# Fitting a minibinder to the helical face of a cyclase family protein

The surface this binder covers is built mainly from helices, with loops along its edges. It offers aromatic rings and small residues to rest against, bordered by acidic and basic side chains. It belongs to a cyclase family protein from Actinomycetes, and the sequence shown may be a single domain of that protein.

Target: MDLIELSVEVTAGTPGPPSTSLTLELEEHHRGPGFWQVSTARVMPIHLGTHIDTPLHVYEDGGTTSDLALSDICGEAALFGLTHTNAGEPVTDEDLAKADPGLMAGQVAVLHTGWSDRMWGTFPDYYTTSPWLAESAAYWLASRRPRAVVFDFFEEECARNHDFTSEEFVVHRILLGSGVYLVEHATNLGALGGRRATVYPAFTRLGKLEGAPARLFAVTEDRR

Starting minibinder, 63 residues: KISEREKEEMEEALKEFEEPASDYDDSDSDDSGSYYGHSFYRYVTKEVIEYLKKKLEELAAAQ

Structure prediction before any mutation:
Amino acid sequence: MDLIELSVEVTAGTPGPPSTSLTLELEEHHRGPGFWQVSTARVMPIHLGTHIDTPLHVYEDGGTTSDLALSDICGEAALFGLTHTNAGEPVTDEDLAKADPGLMAGQVAVLHTGWSDRMWGTFPDYYTTSPWLAESAAYWLASRRPRAVVFDFFEEECARNHDFTSEEFVVHRILLGSGVYLVEHATNLGALGGRRATVYPAFTRLGKLEGAPARLFAVTEDRR
Amino acid sequence: KISEREKEEMEEALKEFEEPASDYDDSDSDDSGSYYGHSFYRYVTKEVIEYLKKKLEELAAAQ
């Protein structure tokens, strides 16, 4: 049994997406005469780095982090190889159909472009030049009924602009609106290739929210 | 073949989405440790059905 890290690292000053313009702010507290340290997160953007989204993100009466059981978002990975997708290109329903590993309802669809592997840490370009998910692809995924989708790229095109409207947030509205949870800004997804794996978006229990920071990892059956 | 597998998957999905939720929705609310009833996660069922019908029509026209 191997544990595979799939989360990006965030540190003080890591910026969130252009849509929020929020940055992680941390503060250290010390006591003497010896060493003693306690840290405070002064600003912790919920939608920063690897994190989950719930329906409350886009639906006023939607389910929250308090409503989400682990069994609702953890499951067997179905890995879509999308590494030929270039900067700024959409992933379409035709792209997904060609890359489909045999996704079954209740699995976790894992969309591997390699974007975060190359670009996480290069801001704002990570966000502004990312591949994105086409509306057709969001419907394709919704129609297959995965329990969640894992992205290693910035999937919502309109979120690059701070002036978007809620109606333009189509990827989130389609997926979250059809009962599909989102796990955003994963990394190292290629490590799942050629193996049966279960993915665990282990999120922080910050209740009654539209999302939460997550430590995403996988467990494989093969030991390597 | 990809197009034939896609057609079969879309036909199966359409049957599932067109099935009335009330036929299978006996144990929703107040189920411990899960989410509120399925209706909150199905805000776009009609749009998914429309997508599937359009794609199946496109596949039929390409033959």

All structures and binding outcomes here are computed predictions, not laboratory measurements.

Each candidate mutates the template, meaning the best binder so far. At the start, the binder's helix 1 lies along target residues W140, S143, R144 and R145, while its helix 3 runs from the target's Y59 loop past Y139 to D93.

## Helix 3 and the target's aromatic patch

What does F40Q do, replacing a helix 3 ring that has no consistent contact with the target?

Result: It is expected to reduce affinity sharply. The binder shifts, Q40 only grazes target G179, and binder E6 loses its hydrogen bond to target W140. The ring may help position the helix, though its contacts do not explain the loss.

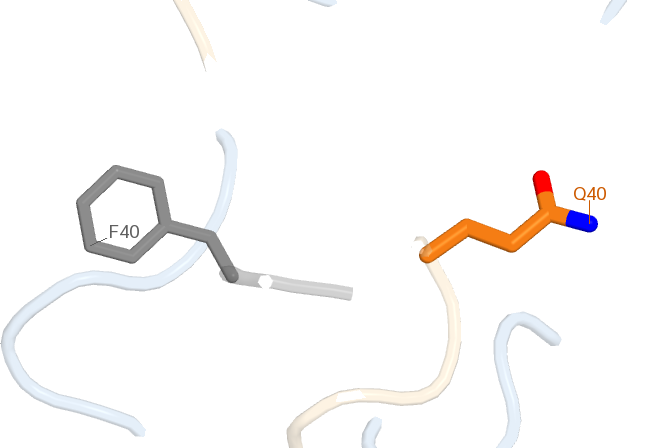
F40Q, with the old binder overlaid on the new pose, the old side chain gray and the new one orange; target residues, blue in close-ups, are too distant to appear. In every panel, a dashed line is a polar contact in that particular model; the text counts only contacts that most of the models share.

How does R42G/Y43M/Y51Q/L52Y fare? Binder R42 sits near the like charge of target R145, and Y43 contacts target Y59, D61 and G177. Y51 hydrogen bonds to target D93 and lies against S136, Y139 and W140, while L52 meets target S143.

Result: This candidate comes out far behind in the prediction and cannot be placed reliably. Losing both tyrosines probably strips away much of the interface, and glycine may loosen the helix.

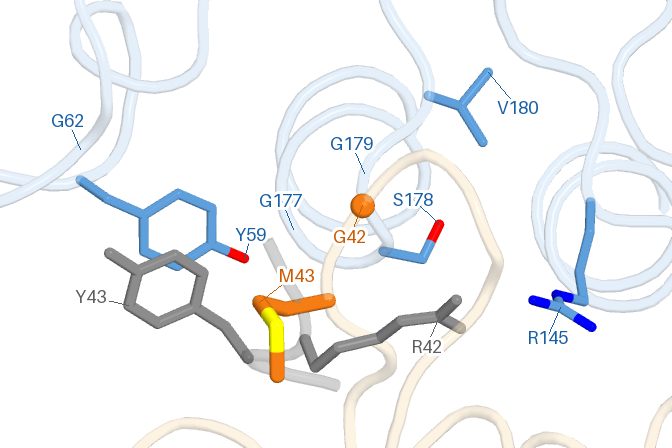
Y43M and R42G, overlaid on the earlier pose, with target Y59, R145 and G177.

## Helix 1 beside the target's arginines

What about R5I/A13L/F17L/Y36F? Binder R5 brushes target D100 and G102, A13 rests on target S143, and F17 covers target S143 and R145. Y36 has no lasting contact.

Result: The predicted effect is strongly negative. In a shifted pose, L13 reaches target S143 and R144, but L17 disengages and binder E6 loses its bonds to target W140 and R144. Extra bulk at 13 or the missing ring at 17 may unseat helix 1.

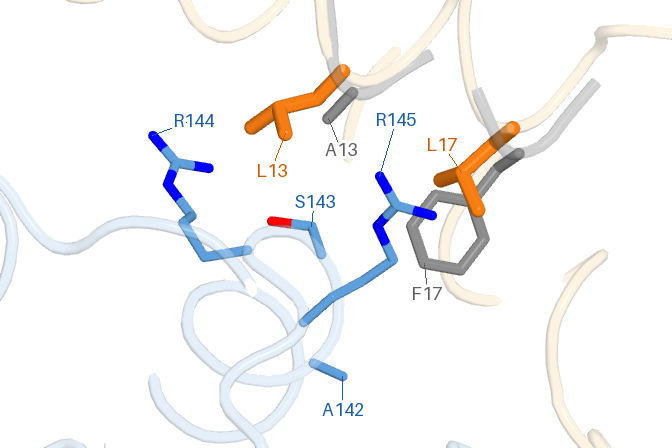
A13L and F17L beside target A142, S143, R144 and R145.

What happens with E9K, which reverses the charge of a glutamate in marginal contact with target R144?

Result: The mutation is expected to enhance affinity, and it enters the template. K9 lies against target R144, while binder R42 moves away from target R145 and binder Y43 loses a backbone hydrogen bond to target G177. Charge pairing cannot explain a lysine doing better beside an arginine; its long hydrocarbon stem may supply useful packing.

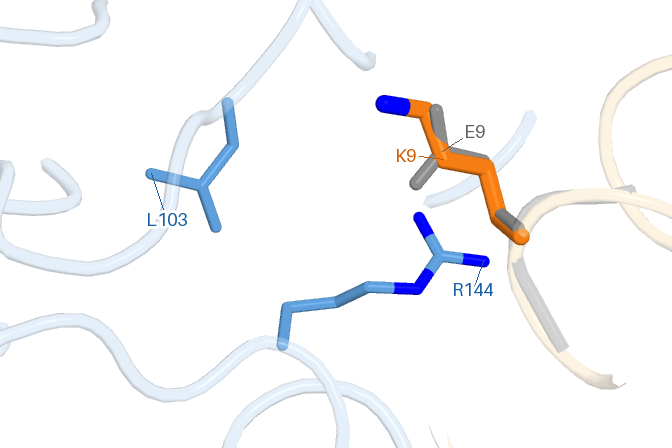
E9K with target L103 and R144.

## The ends of the helices and the neighboring loops

Where does K1S/G37R/Y41R/E47K lead? Binder K1 and G37 have no regular target partner, Y41 now only skims target G177 and S178, and E47 leans on target Y139.

Result: The set outperforms the template in silico, and all four mutations carry forward. S1 stays free, R41 grazes target G177, and K47 keeps the Y139 contact. The pose shifts, with R37 making a backbone hydrogen bond to target D61 and binder F40 settling against target Y59, D61 and G62 as binder Y43 leaves that loop. This reseating plausibly explains the gain, though no single mutation can claim it.

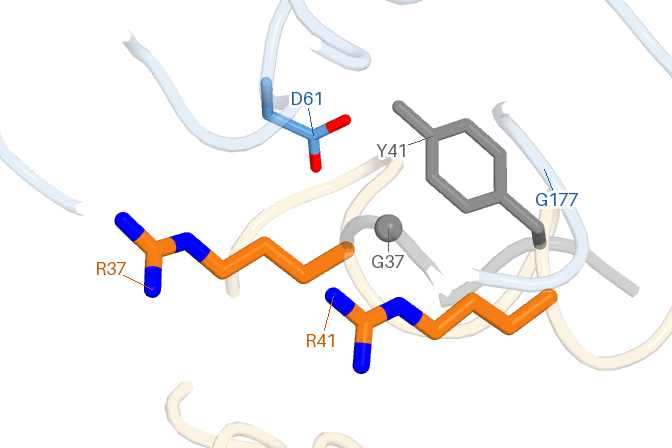
Y41R and G37R with target D61 and G177, the old binder overlaid on the new pose.

Does S3M matter, at a helix 1 serine that does not engage the target?

Result: The predicted effect is neutral, so S3 stays. Methionine finds no partner either, which probably explains the tie.

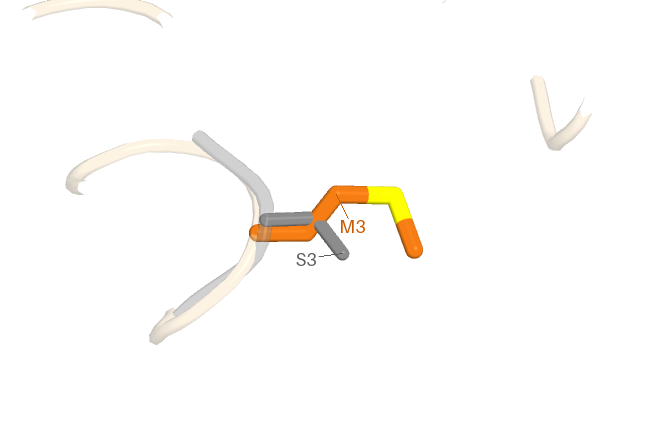
S3M, with no target residue near enough to draw.

How does K9L/Y24R/F40M/K55N compare? Binder K9 lies against target R144, and Y24 has no stable contact. F40 covers target Y59, D61, G62 and G177, while K55 forms a salt bridge with target D93.

Result: The combination is computed to be unfavorable. L9 still meets target R144, but M40 retains only target Y59, N55 hardly reaches target D93, and R24 brings positive charge near target R145. Thinner packing, the lost bridge and repulsion could each contribute.

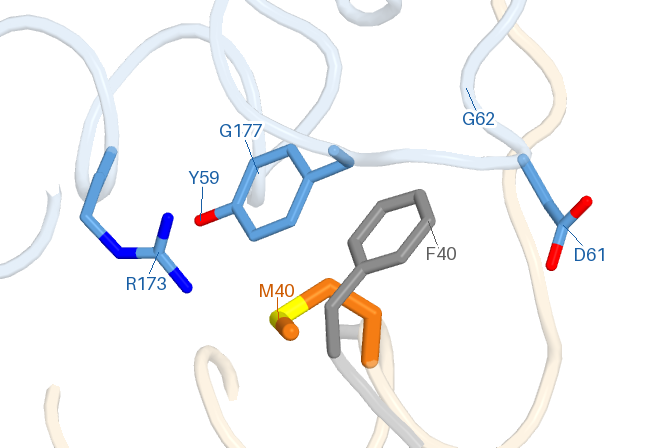
F40M with target Y59, D61, G62, R173 and G177.

What comes of F17Y, adding a hydroxyl to the ring over target S143 and R145?

Result: It comes out level in the prediction, and the template keeps F17. Y17 hydrogen bonds to the backbone of target A142 and stays on R145, but neither it nor binder A13 now rests on target S143. The gain and losses may cancel.

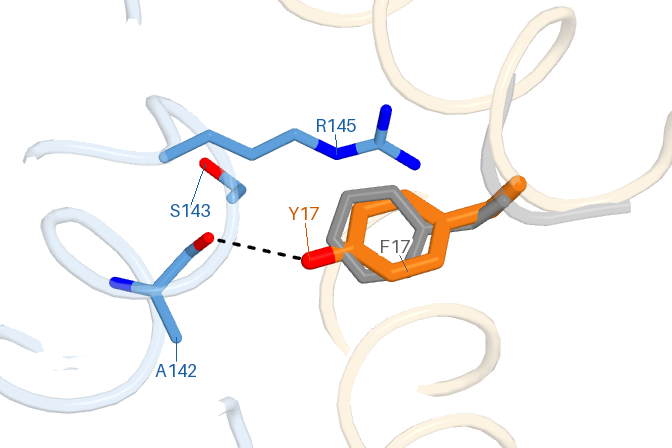
F17Y beside target A142, S143 and R145.

What does Y36K change, at a loop residue that brushes target D61?

Result: Affinity is expected to stay about the same, and the mutation is not kept. K36 rests against D61 without forming a salt bridge. A flexible side chain at the rim probably gains little from such contact.

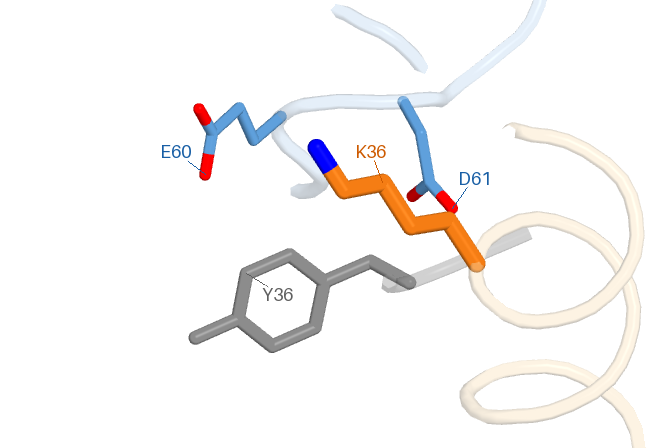
Y36K with target E60 and D61.

How does M10E/S34K/Y35H/R37K do? Binder M10 lightly contacts target W140 and R144, S34 and Y35 are unengaged, and R37 has its backbone hydrogen bond to target D61.

Result: It underperforms by a wide margin in silico. E10 gains a salt bridge with target R144, but K34, H35 and K37 make no lasting contact. Binder E6 loses its hydrogen bond to target W140, and binder I2 leaves target K98. The new bridge apparently cannot make up for what is disturbed.

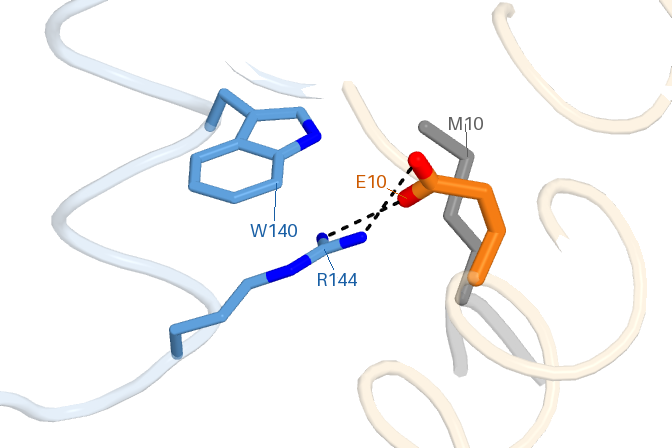
M10E with target W140 and R144.

## Across the central site

What is the effect of V44M, lengthening a side chain that sits against target I174, G177 and S178?

Result: The change is computed to be neutral, so V44 remains. M44 keeps target I174 and G177 but loses S178, while binder R41 gains a hydrogen bond to the G177 backbone. This spot seems to accept either hydrophobic shape.

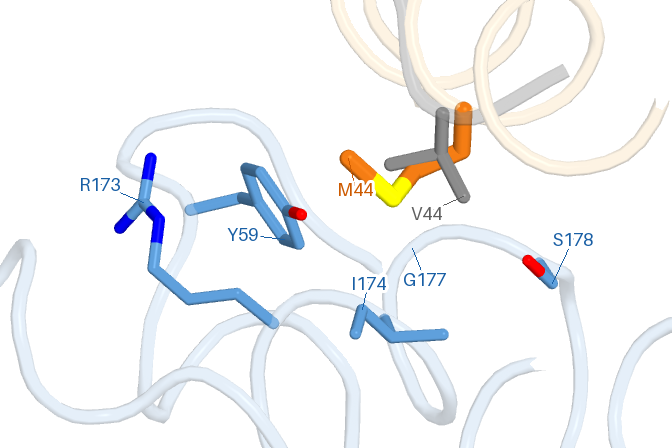
V44M with target Y59, R173, I174, G177 and S178.

What follows from E6K/A13T/R37N/K55N? Binder E6 touches target A97, hydrogen bonds to W140 and forms a salt bridge with R144, despite the nearby negative D100. Binder A13, R37 and K55 engage target S143, D61 and D93, respectively.

Result: Together they are expected to reduce affinity greatly. T13 holds on to target S143, but K6 and N37 disengage, and N55 only grazes target D93. Binder I2 and K9 also lose their contacts. Lysine cannot accept a hydrogen bond from tryptophan or pair with arginine as glutamate does, which may help release this end of helix 1.

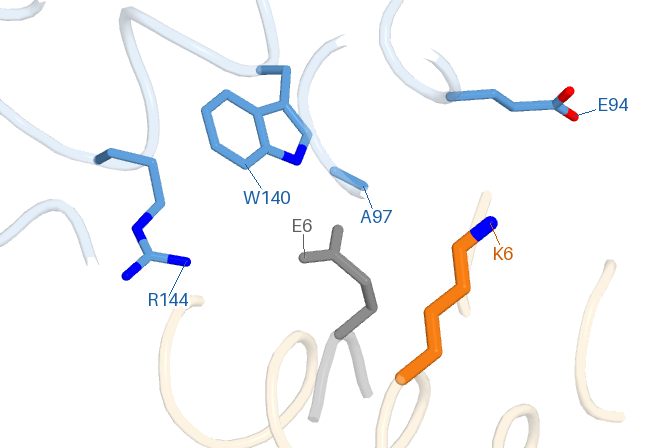
E6K with target E94, A97, W140 and R144.

Does K47R make a difference where binder lysine leans on target Y139?

Result: The two tie in silico, and K47 stays. R47 lies on the same ring. Glutamate also makes this contact in the starting design, suggesting that it depends more on a long side chain than on the charged tip.

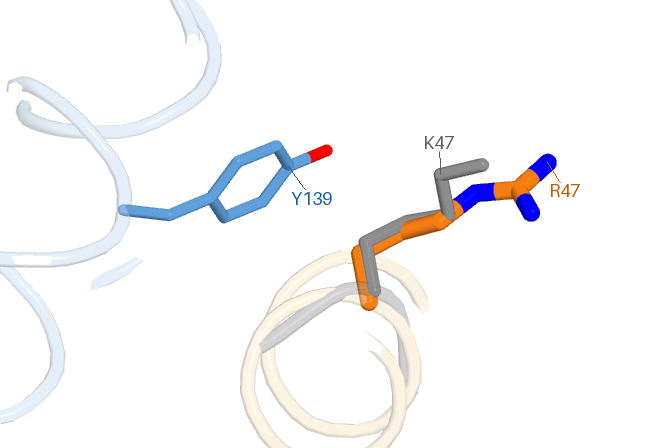
K47R beside target Y139.

How does E6W/A13G/Y36R/K55A turn out? Binder E6 bonds to target W140 and R144, A13 meets target S143, Y36 skims target D61, and K55 pairs with target D93.

Result: The predicted effect is heavily negative, and no dependable binding arrangement emerges. Removing the salt bridges from both helices is a likely cause, perhaps compounded by bulky tryptophan and helix-weakening glycine.

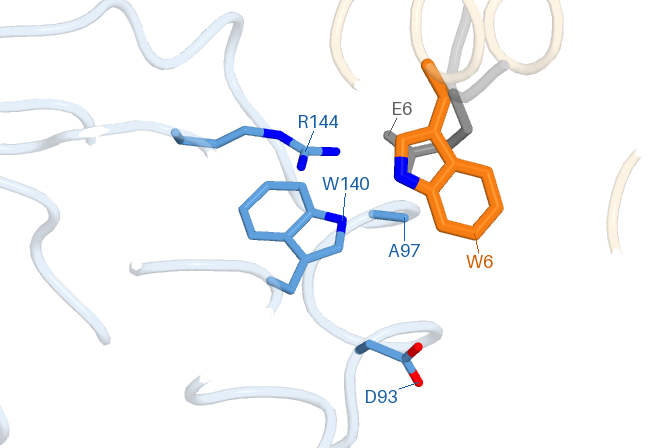
E6W with target D93, A97, W140 and R144.

And E6Y/F17Y/F40Q/Y51L? Alongside the polar bonds of binder E6, this alters F17 on target S143 and R145, F40 on the target's Y59 loop, and Y51 among target D93, S136, Y139 and W140.

Result: The candidate is computed to be highly unfavorable, and its position on the target is uncertain. Since F17Y alone is neutral, the other mutations are the likelier causes. Leucine at 51, for example, offers neither a ring nor a hydroxyl.

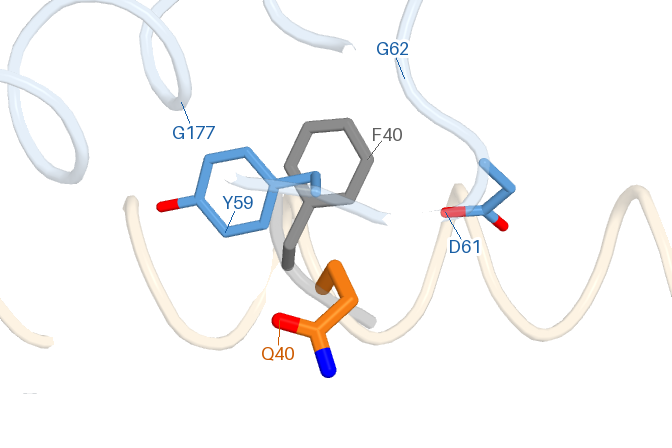
F40Q, overlaid on the earlier pose, with target Y59, D61, G62 and G177.

## The rim around target D61 and R145

What does F17N/R37L/F40Y/Y51T bring? Binder F17 covers target S143 and R145, R37 and F40 hold the target loop around D61, and Y51 spans target D93, S136, Y139 and W140.

Result: It finishes far behind the template in the prediction. N17 hydrogen bonds to the backbone of target S143. Y40 keeps target Y59, G62 and G177 but loses D61, which L37 merely brushes. T51 reaches only target Y139, and binder I2 and K9 detach. Smaller side chains at 17 and 51 and a looser hold on the loop probably share the cost.

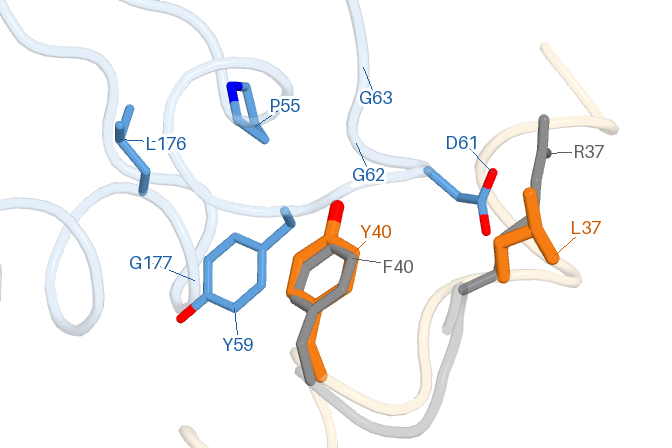
F40Y and R37L with target Y59, D61, G62 and G177.

Where does R5Q/E6P/F17Y/Y24E land? Binder R5 grazes target D100 and G102, E6 bonds to target W140 and R144, F17 lies over target S143 and R145, and Y24 is unengaged.

Result: This set strongly underperforms in silico. Y17 rests against target A142, S143 and R145, but Q5, P6 and E24 have no stable partners, and binder I2 and K9 lose theirs. Proline is a plausible contributor, since it removes the glutamate's bonds and tends to disrupt helices.

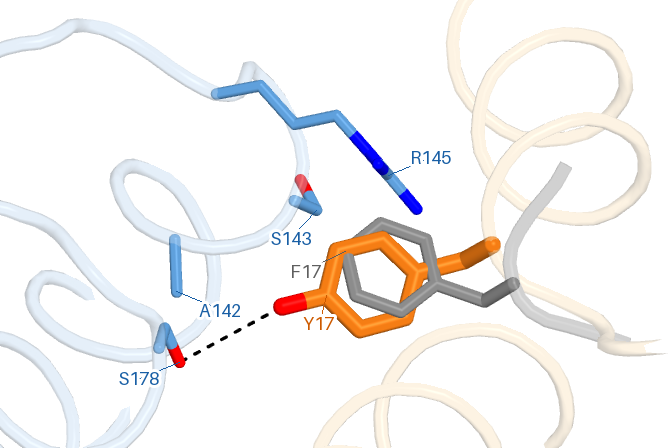
F17Y with target A142, S143, R145 and S178.

What happens with P20D, at a binder loop position with no regular target contact?

Result: Predicted affinity is essentially unchanged, and P20 stays. D20 forms a salt bridge with target R145, but the cost of shedding water and ordering the loop may offset it.

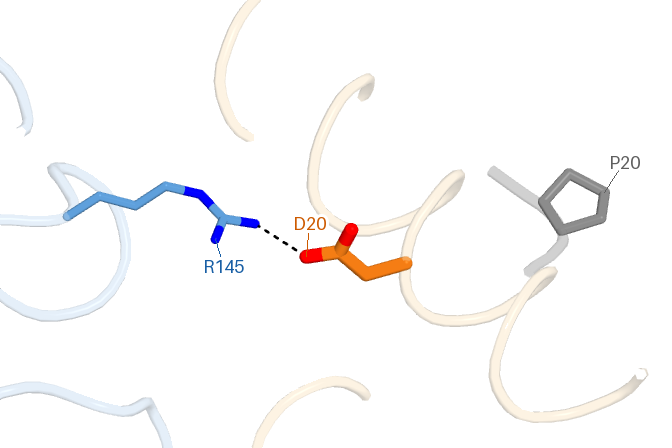
P20D with target R145, the old binder overlaid on the new pose.

## What this target wants from a binder

The best design carries K1S/E9K/G37R/Y41R/E47K. It comes out far ahead of the start in the prediction, and its interface is modelled with confidence.

Final sequence: SISEREKEKMEEALKEFEEPASDYDDSDSDDSGSYYRHSFRRYVTKKVIEYLKKKLEELAAAQ

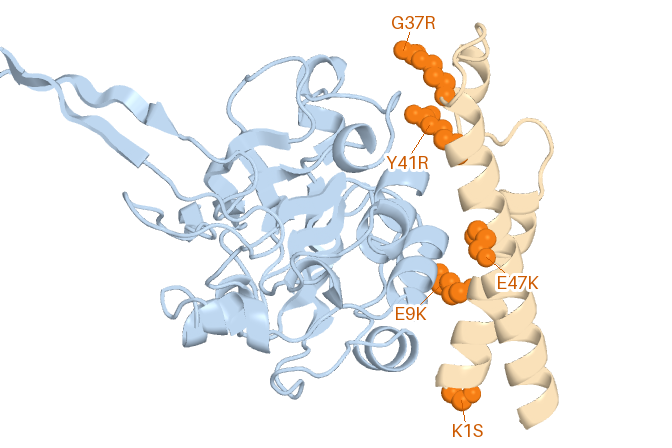
The whole final complex, with the target pale blue, the binder pale orange and side chains that differ from the start as orange spheres.

On binder helix 1, the predictions favor glutamate at 6 to bond with target W140 and R144, and lysine over glutamate at 9, also beside R144. Isoleucine at 2 meets target K98. Small alanine at 13 fits against target S143, and either phenylalanine or tyrosine at 17 covers target R145.

On helix 3, they favor arginine at 37 and phenylalanine at 40 against the target's Y59 loop, valine or methionine at 44 beside target I174, and lysine or arginine at 47 on target Y139. Binder V48 and L52 add hydrophobic contact around target S143. Tyrosine at 51 joins the target's aromatic patch to D93, which also pairs with lysine at 55.

The predictions argue against replacing binder F40, and every candidate that replaces E6, A13, R37, Y51 or K55 also falls behind, although that evidence comes from combined mutations. Introducing glycine or proline into the helices looks risky, with the same caveat. An extra hydrogen bond or salt bridge at the rim brings no clear computed gain, so the predictions favor keeping both helices seated, with their aromatic packing and existing polar bonds intact.